# A nanobody against the helical face of MJ0125

The site on MJ0125, a putative RNase from Methanocaldococcus jannaschii, poses a problem of mixed chemistry. Its helices place leucine, methionine and isoleucine side chains among glutamates, so a binder has to cover nonpolar surface while leaving the nearby carboxylates with water or a polar partner. All structures and binding outcomes here are computed predictions, and none comes from an assay.

Target sequence: MPKRDIKAFLYDILSYMDDIINFTKDMDYEEFINNKAIKYAVIRCLEVIGEAVKKIPKDIREKYPHIPFKELAGMRDKLIHQYFGVDYLTVWETAKYEIPEIKKEFEKIIKDLEEK

Starting nanobody, 117 residues: QLQLVESGGGLVQAGGSLRLSCTASGSAIKMGWFRQGPGKEREFVAYIYNFLGFTYYADSVKGRFTISRDNAKNTLYLQMNSLKSEDTAVYYCAAVGGKSPNEFAVWGKGTRVTVSS

This is the structural model for those sequences.
């Protein structure tokens, strides 16, 4: 896969991560759980990130073993349960705390590709 | 009340390996390992997030230590390879205590690792 095509997927991923950060900015969990629009928007961003992560080549993913690519790709199925509904606490914790750290690592991938 | 119990410490020769375990009584958003060597301040070793499993390591252990978890067992692991004498320390399991992901508020009692030269 050409590096230019890979960068497009990475920039899409970063854009949705930025949306998540902006959607949860200046908000606590109580405000989040009572805002249906933000809850649905954050879940949609997570789903799209998961689909885009599937497009990242294996040789790139193997260079960054600390990034949870498999878990990112499968997170929709883990967040939405047939019998329990959506795990909104996990959605919130992932969106508010884990995604910003993962975003920094995706920025490093882009930087590495631009230097090569 | 979240409780953390470490195990797996011991005496090991330099260049050897050791695996630490930490059993938690429940889940936490982020768990990690810290260590305190003789006459030193407690220092960060590694952490891992509960859901997606993003990991972060101190530079001094990167490439030699691997943090992992088994969510079904609520157990955190630290695989320590290529051990050096400076890795000698009491290793503490820690978990984030609710309000801030940057504040480890729940601590185990520690497990001692001694690396002999």
């Amino acid at each position: 896969m050409p590096k230019r095509d890979i960068k497009a997927f990475l920039y899409d991923i970063l854009s949705y991560m930025d949306d998540i950060i902006n959607f949860t900015k200046d908000m606590d969990y109580e405000e989040f759980i009572n805002n249906k629009a933000i809850k649905y928007a954050v879940i949609r961003c997570l789903e799209v990130i998961g689909e885009a992560v599937k497009k990242i080549p294996k040789d790139i993913r193997e260079k960054y073993p600390h990034i949870p690519f498999k878990e990112l790709a499968g997170m929709r199925d883990k967040l939405i349960h047939q019998y329990f509904g959506v795990d909104y606490l996990t959605v919130w914790e992932t969106a508010k705390y884990e995604i910003p750290e993962i975003k920094k690592e995706f920025e490093k991938i882009i930087k590495d590709l631009e230097e090569k | 009340q979240l409780q953390l119990v470490e195990s797996g410490g011991g005496l090991v020769q330099a260049g050897g390996s050791l695996r630490l375990s930490c059993t938690a009584s429940g889940s936490a958003i982020k768990m990690g390992w810290f260590r305190q060597g003789p006459g030193k301040e407690r220092e960060f070793v590694a952490y891992i997030y509960n859901f997606l499993g993003f990991t972060y390591y101190a530079d001094s252990v990167k490439g030699r230590f691997t943090i992992s978890r088994d969510n079904a067992k609520n157990t955190l692991y630290l695989q320590m390879n290529s051990l050096k004498s400076e890795d000698t320390a009491v290793y503490y399991c820690a978990a984030v205590g609710g309000k801030s992901p940057n504040e480890f508020a729940v601590w185990g009692k520690g497990t001692r690792v001694t690396v002999s030269s």

Residues are numbered sequentially along each chain, not by an antibody scheme.

In the starting model, the binder's Phe51, Leu52 and Phe54 lie across the helices, and the backbone of residues 52 to 54 hydrogen bonds to target Glu98. The binder's Lys30, Tyr47 and Tyr49 gather around target Glu101, while its Ile29, Tyr49 and Pro101 rest against target Tyr97. Each step edits the best design so far and is compared with it.

## The 99 to 101 loop and the 51 to 54 turn

Step 1 changes binder Ser100 to Asp, which appears to have no effect on predicted binding. Neither side chain holds a steady contact with the target. Small shifts occur elsewhere, including a new backbone hydrogen bond from binder Lys99 to target Tyr97 and lost packing against target Pro68. The starting design stays.

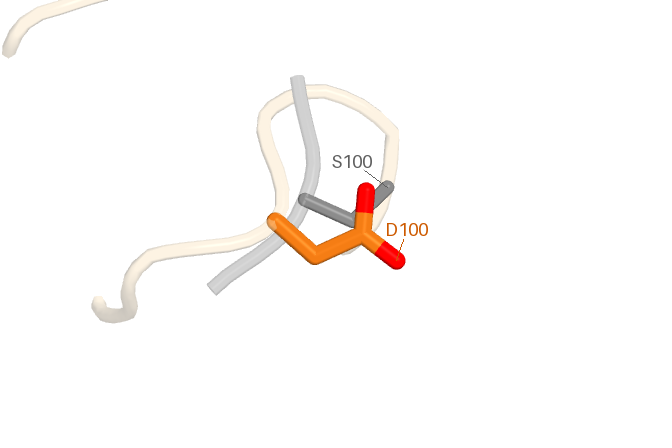
Ser100 to Asp, with the old side chain gray and the new one orange; target residues, blue in these close-ups, are too distant to be drawn here. Here and below, any dashes link polar atoms that lie close in one sampled model; some don't hold up in repeat predictions, and the text doesn't count them.

In step 2, when Phe51 to Val, Leu52 to Val and Pro101 to Met are applied to the binder, predicted binding weakens sharply. Phe51 originally reaches target Met75, Lys78, Leu79, Thr90 and Thr94, and Leu52 covers the adjoining surface around target Leu72. The variant cannot be placed reliably and is dropped. Valines may be too short to fill this space, though their effect cannot be separated from that of the methionine.

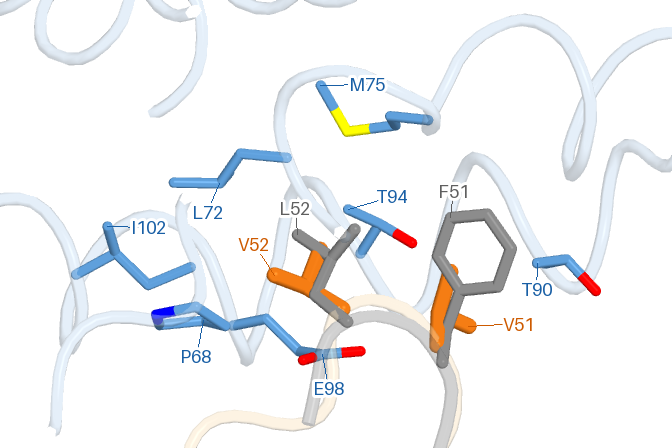
Leu52 to Val and Phe51 to Val, with target Leu72, Met75, Thr90 and Thr94.

The binder's Lys99 to Gly variant, step 3, is expected to bind about as well as the best design so far. The lysine only grazes target Tyr97 and the glycine has no steady partner, so there seems little to lose in this loop arrangement. Binder Thr55 gains a hydrogen bond to the backbone of target His66, while binder Ile29 slips off Tyr97. The edit is not kept.

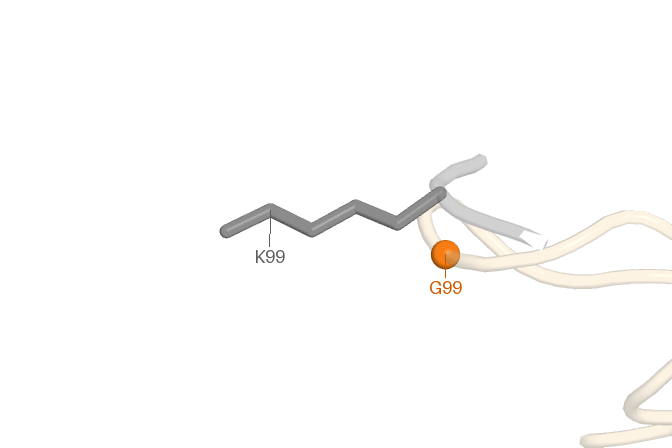
Lys99 to Gly, with no target residue near enough to draw.

With Phe51 to Pro, Gly53 to Asn and Phe54 to Arg included in step 4, the binder is predicted to fall far behind the best design so far. Phe54 had covered target Pro68, Glu98, Glu101, Ile102 and Glu105, and now the model finds no dependable binding arrangement. Both aromatic rings are gone, and adding proline while removing glycine could distort the backbone that holds Glu98. Any of these changes might be responsible, and none is kept.

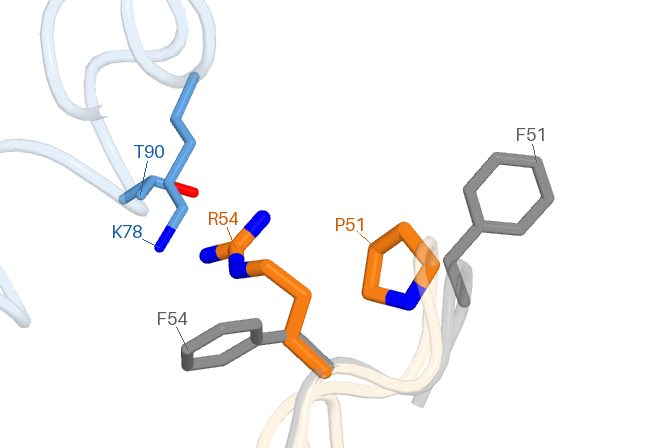
Phe54 to Arg and Phe51 to Pro, with the old binder laid onto the new pose beside target Lys78 and Thr90.

Step 5 combines binder Lys30 to Arg, Phe51 to Lys and Leu52 to His, which together appear to impair predicted binding severely. The old residues supply a salt bridge to target Glu101 and nonpolar cover for target Leu72, Met75 and Leu79. The new contacts are too uncertain to read. Charged or polar groups plausibly suit that hydrophobic patch poorly, but no single edit is isolated, and the set is discarded.

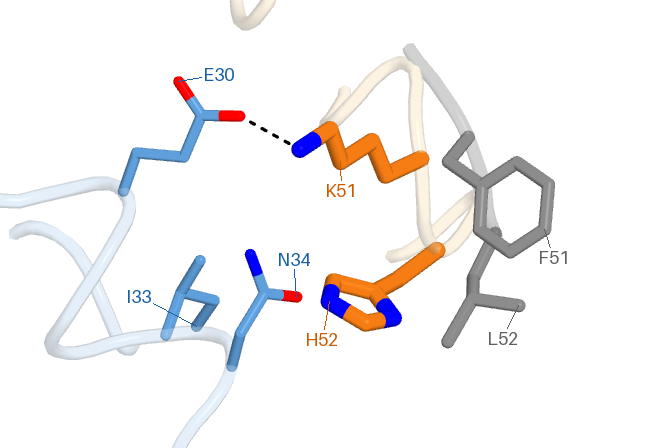
Leu52 to His and Phe51 to Lys, with the old binder laid onto the new pose beside target Glu30, Ile33 and Asn34.

When step 6 applies Leu52 to Phe, Phe54 to Glu and Thr55 to Ser, the binder's modelled hold on the target weakens greatly. Thr55 only brushes target His66, whereas Leu52 and Phe54 are central to the interface. No trustworthy complex emerges, and the edits are dropped. A glutamate at 54 may be repelled by target Glu98, Glu101 and Glu105, and a ring at 52 may crowd its neighbours.

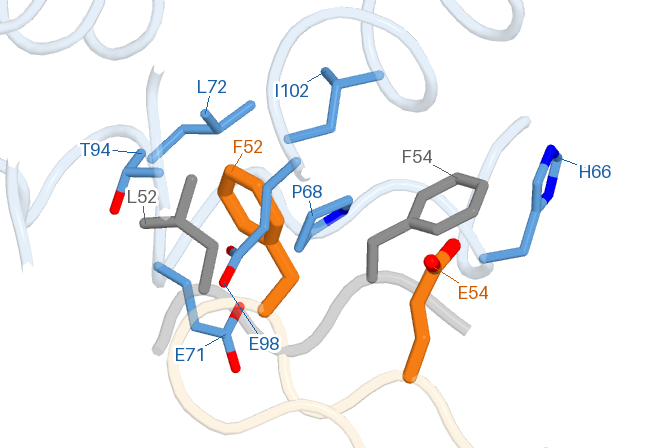
Leu52 to Phe and Phe54 to Glu, with target Pro68, Leu72, Glu98 and Ile102.

The binder's Phe54 to Asn variant, step 7, is predicted to bind far less tightly than the best design so far. This edit alone leaves the nanobody without a reliable position on the target. A small polar amide probably cannot replace the broad ring lying over target Pro68, Ile102 and the carbon portions of the neighbouring glutamates. The starting design still stands.

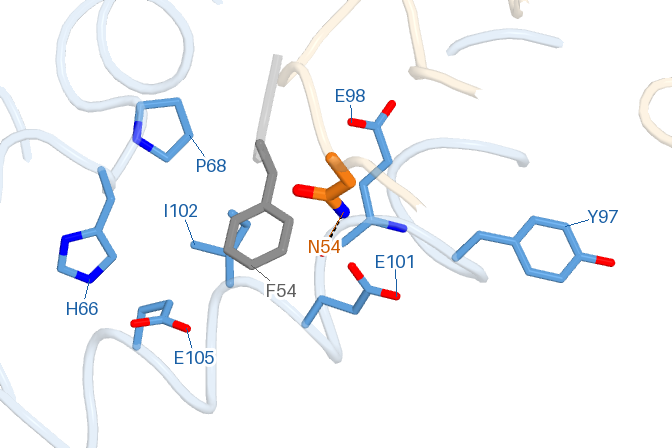
Phe54 to Asn, with target Pro68, Glu98, Glu101, Ile102 and Glu105.

## Around target Tyr97 and Glu101

With Ile29 to Phe, Lys99 to Gly and Ser100 to Asp included in step 8, the binder is predicted to outbind the best design so far. Phe29 meets target Glu93 and Tyr97, as the isoleucine did. Gly99 makes a backbone hydrogen bond to Tyr97, and Asp100 has no steady partner. The edits at 99 and 100 are each neutral alone, which suggests a benefit from setting an aromatic ring against the tyrosine, although the combination may be what matters. All three edits are carried forward.

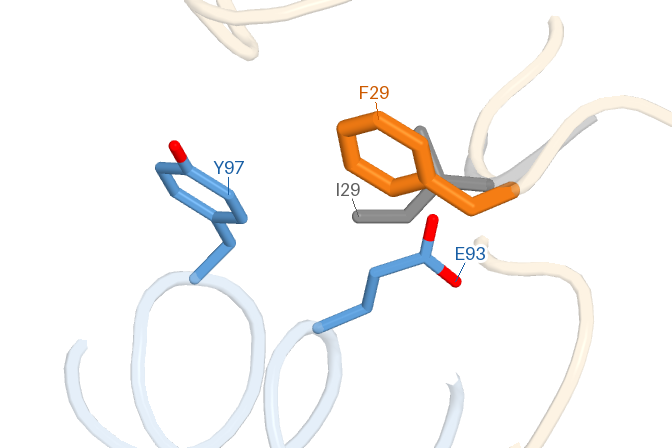
Ile29 to Phe, with target Glu93 and Tyr97.

Step 9 changes binder Tyr47 to Arg, which appears to impair predicted binding greatly. The tyrosine both leans on target Glu101 and hydrogen bonds to it, while the arginine variant has no dependable placement. Opposite charge is evidently not enough in the model, perhaps because the rigid ring positions its hydroxyl in a way that a flexible arginine cannot copy. Tyr47 stays.

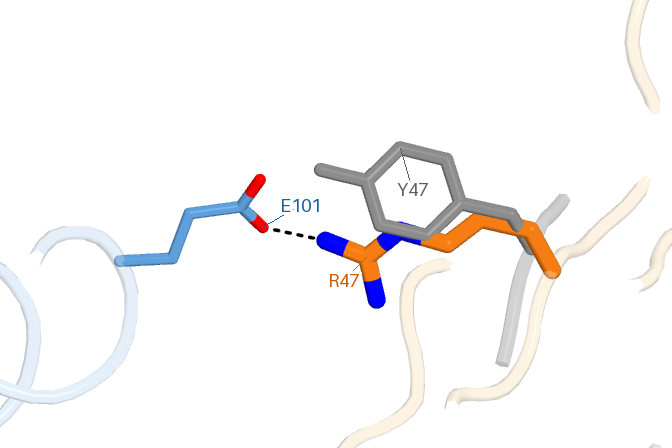
Tyr47 to Arg, with target Glu101.

When binder Lys30 to Ile is applied in step 10, binding is expected to weaken sharply. The salt bridge to target Glu101 disappears, and isoleucine finds no steady contact in its place. Binder Leu52 also loses its backbone hydrogen bond to target Glu98, so the lysine may help seat the neighbouring turn as well as offset the acidic surface. Lys30 stays.

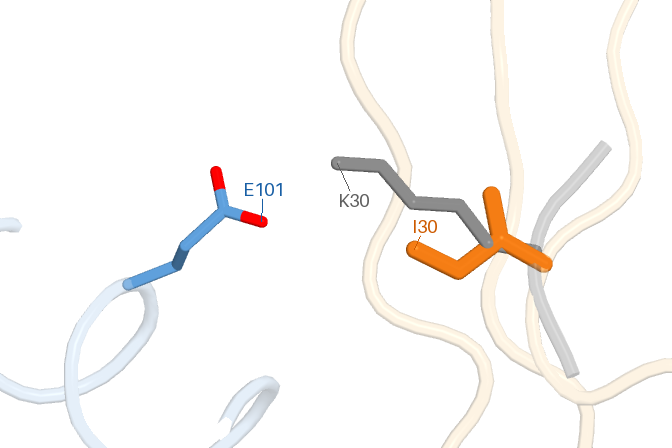
Lys30 to Ile, with target Glu101.

The step 11 variant, with binder Tyr49 to His, Gly53 to Asn and Phe54 to Ser, is predicted to bind far less tightly than the best design so far. Tyr49 normally lies along target Tyr97, Glu98 and Glu101, hydrogen bonding to Glu101 and the Tyr97 backbone. The edited complex is too uncertain to interpret and is set aside. Losing the ring at 54 could be sufficient, as step 7 suggests, but the other edits may contribute.

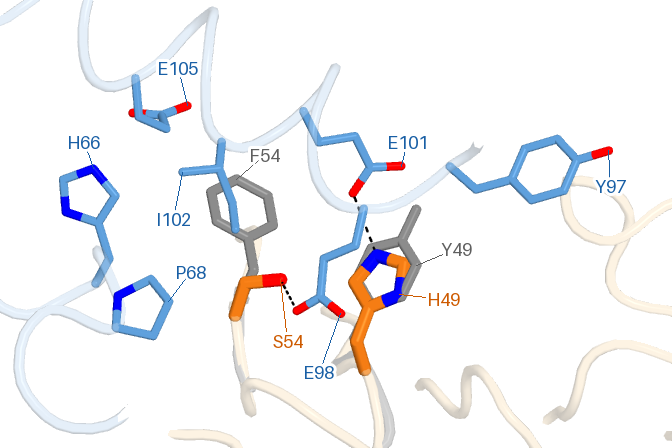
Phe54 to Ser and Tyr49 to His, with target Tyr97, Glu98, Glu101 and Ile102.

With Pro101 to Trp included in step 12, the binder is expected to underperform the best design so far. Both residues rest against target Tyr97, so the much larger indole gains no new partner, and binder Leu52 loses its backbone hydrogen bond to target Glu98. The added bulk may nudge the binder out of register. The edit is not kept.

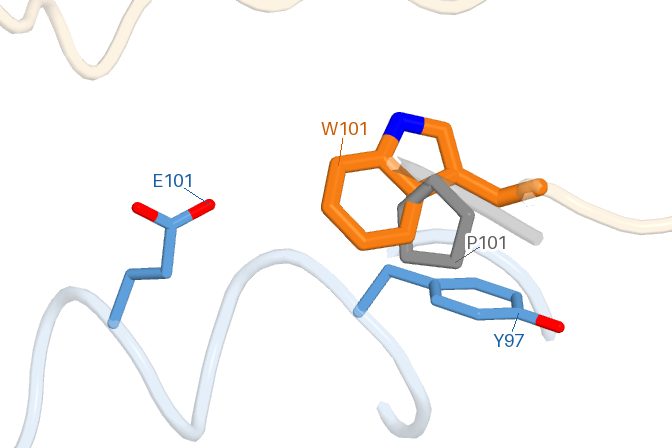
Pro101 to Trp, with target Tyr97 and Glu101.

## From the Met75 patch to Glu105

Step 13 changes binder Phe51 to Arg, which appears to impair modelled binding severely. The arginine forms a salt bridge with target Glu93, a hydrogen bond to Thr90, and backbone hydrogen bonds to Lys78 and Glu98. However, the ring's packing against target Met75, Leu79 and Thr94 is gone, and binder Tyr49 loses its hydrogen bond to target Glu101. The new polar contacts apparently do not repay the lost nonpolar burial, and Phe51 stays.

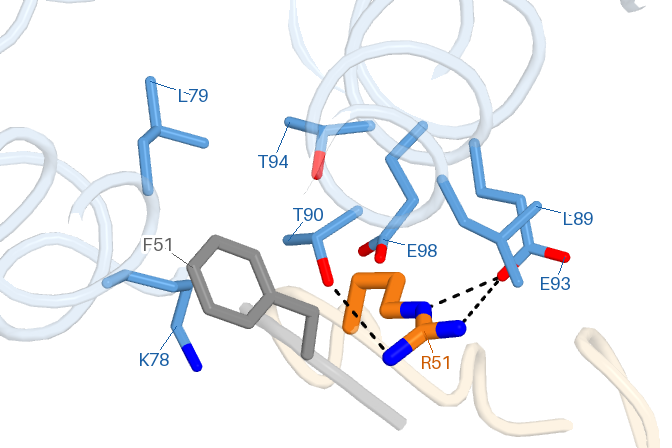
Phe51 to Arg, with target Lys78, Leu79, Thr90, Glu93 and Glu98.

When binder Phe54 to Tyr is applied in step 14, predicted binding strengthens slightly. The ring keeps its packing partners and the backbone still bonds to target Glu98, while the added hydroxyl reaches target Glu105. Binder Leu52 also picks up target Ile102. The small gain plausibly comes from giving a carboxylate a hydrogen bond donor without giving up aromatic surface. Tyr54 is carried forward.

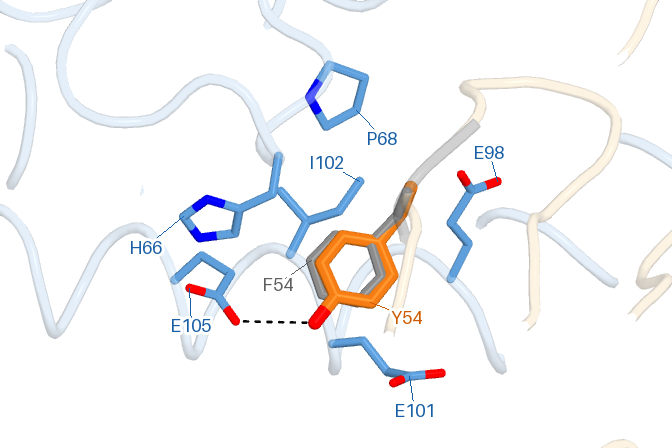
Phe54 to Tyr, with target Pro68, Glu98, Ile102 and Glu105.

The step 15 variant, with binder Lys30 to Leu, Tyr54 to Phe and Gly99 to Lys, is expected to bind less tightly than the best design so far. It gives up the hydrogen bond to target Glu105 and the positive charge at 30, although by now Lys30 only skims target Glu101. Lys99 finds new packing against the target's Tyr29 and Leu89. The losses seem to outweigh that gain, but their shares are unknown, and the set is dropped.

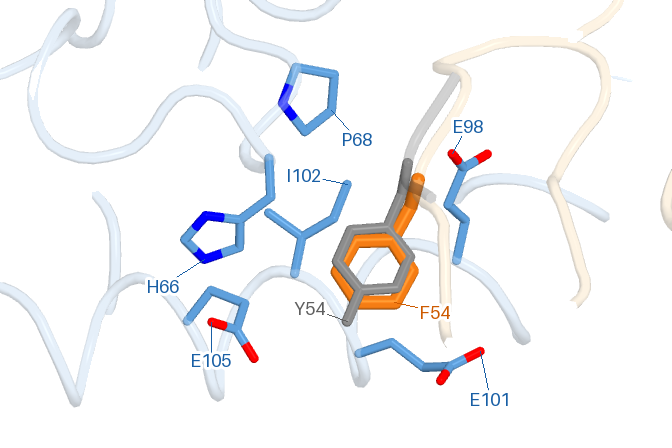
Tyr54 to Phe, with target Glu98, Glu101, Ile102 and Glu105.

## The loop facing target Tyr29, Leu89 and Trp92

With Asn50 to Ser, Gly99 to Lys and Pro101 to Ser included in step 16, the binder is predicted to outbind the best design so far. Where Gly99 only brushes target Tyr97, Lys99 lies against the target's Tyr29 and Leu89 and makes backbone hydrogen bonds to Trp92 and Tyr97. Ser101 trades the proline's packing for a backbone hydrogen bond to Tyr97. Binder Asp100 now touches target Asp28 and hydrogen bonds to the Tyr29 backbone, with its own backbone bonding to Tyr97. Position 50 has no steady contact before or after.

Replacing proline frees a backbone NH and may let the loop settle against the target. That remains an inference because the edits arrive together, and all three are carried forward.

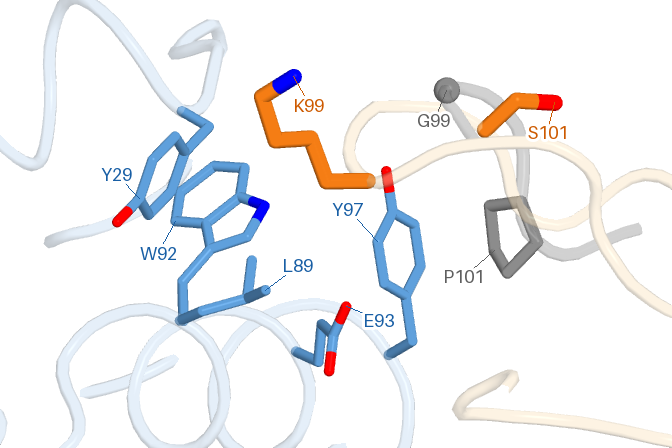
Gly99 to Lys and Pro101 to Ser, with the old binder laid onto the new pose beside target Tyr29, Leu89, Trp92 and Tyr97.

Step 17 changes binder Ala105 to Asp, which appears to leave predicted binding about the same. Neither residue makes a lasting contact with the target, so the added charge probably sits too far out to matter. Ala105 stays.

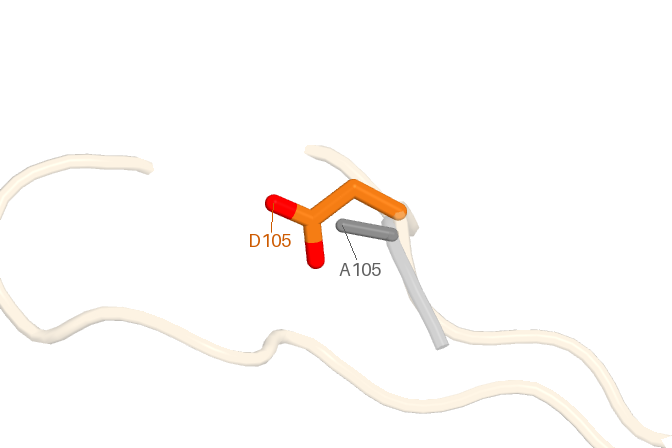
Ala105 to Asp, with no target residue near enough to draw.

## The interface as a whole

The best design overall comes from step 16. It is predicted to bind far better than the start, with a confidently modelled interface. It carries Ile29 to Phe, Asn50 to Ser, Phe54 to Tyr, Ser100 to Asp and Pro101 to Ser, with position 99 back at its original lysine.

Final sequence: QLQLVESGGGLVQAGGSLRLSCTASGSAFKMGWFRQGPGKEREFVAYIYSFLGYTYYADSVKGRFTISRDNAKNTLYLQMNSLKSEDTAVYYCAAVGGKDSNEFAVWGKGTRVTVSS

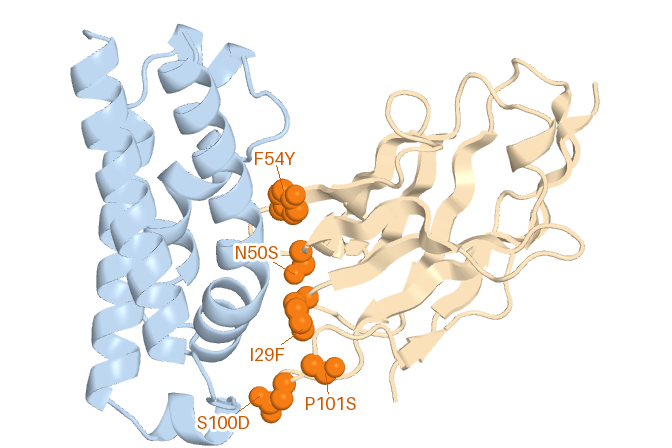
The final complex, with the target pale blue, the binder pale orange and side chains that differ from the start as orange spheres.

The predictions favor a binder with a hydrophobic turn at its centre: Phe51 over target Met75 and Leu79, Leu52 over Leu72, and an aromatic ring at 54 over Ile102. Tyrosine has a slight edge at 54, where it also reaches target Glu105. The backbone of binder residues 52 to 54 should remain available to target Glu98, though Leu52 and Gly53 are never edited alone.

Around target Glu101, the predictions favor binder Tyr47 and Tyr49, which combine packing with hydrogen bonding. Binder Lys30 is worth keeping even though its salt bridge fades in later models. At target Tyr97, they favor binder Phe29 together with a Lys99, Asp100 and Ser101 loop that offers backbone hydrogen bonds, with the caveat that Asp100 sits near the like charge of target Asp28.

The predictions argue against small polar residues at binder position 54, tryptophan at 101 and an aliphatic replacement for Lys30. They also argue against trading the rings at 47 or 51 for arginine, however inviting the target's glutamates look.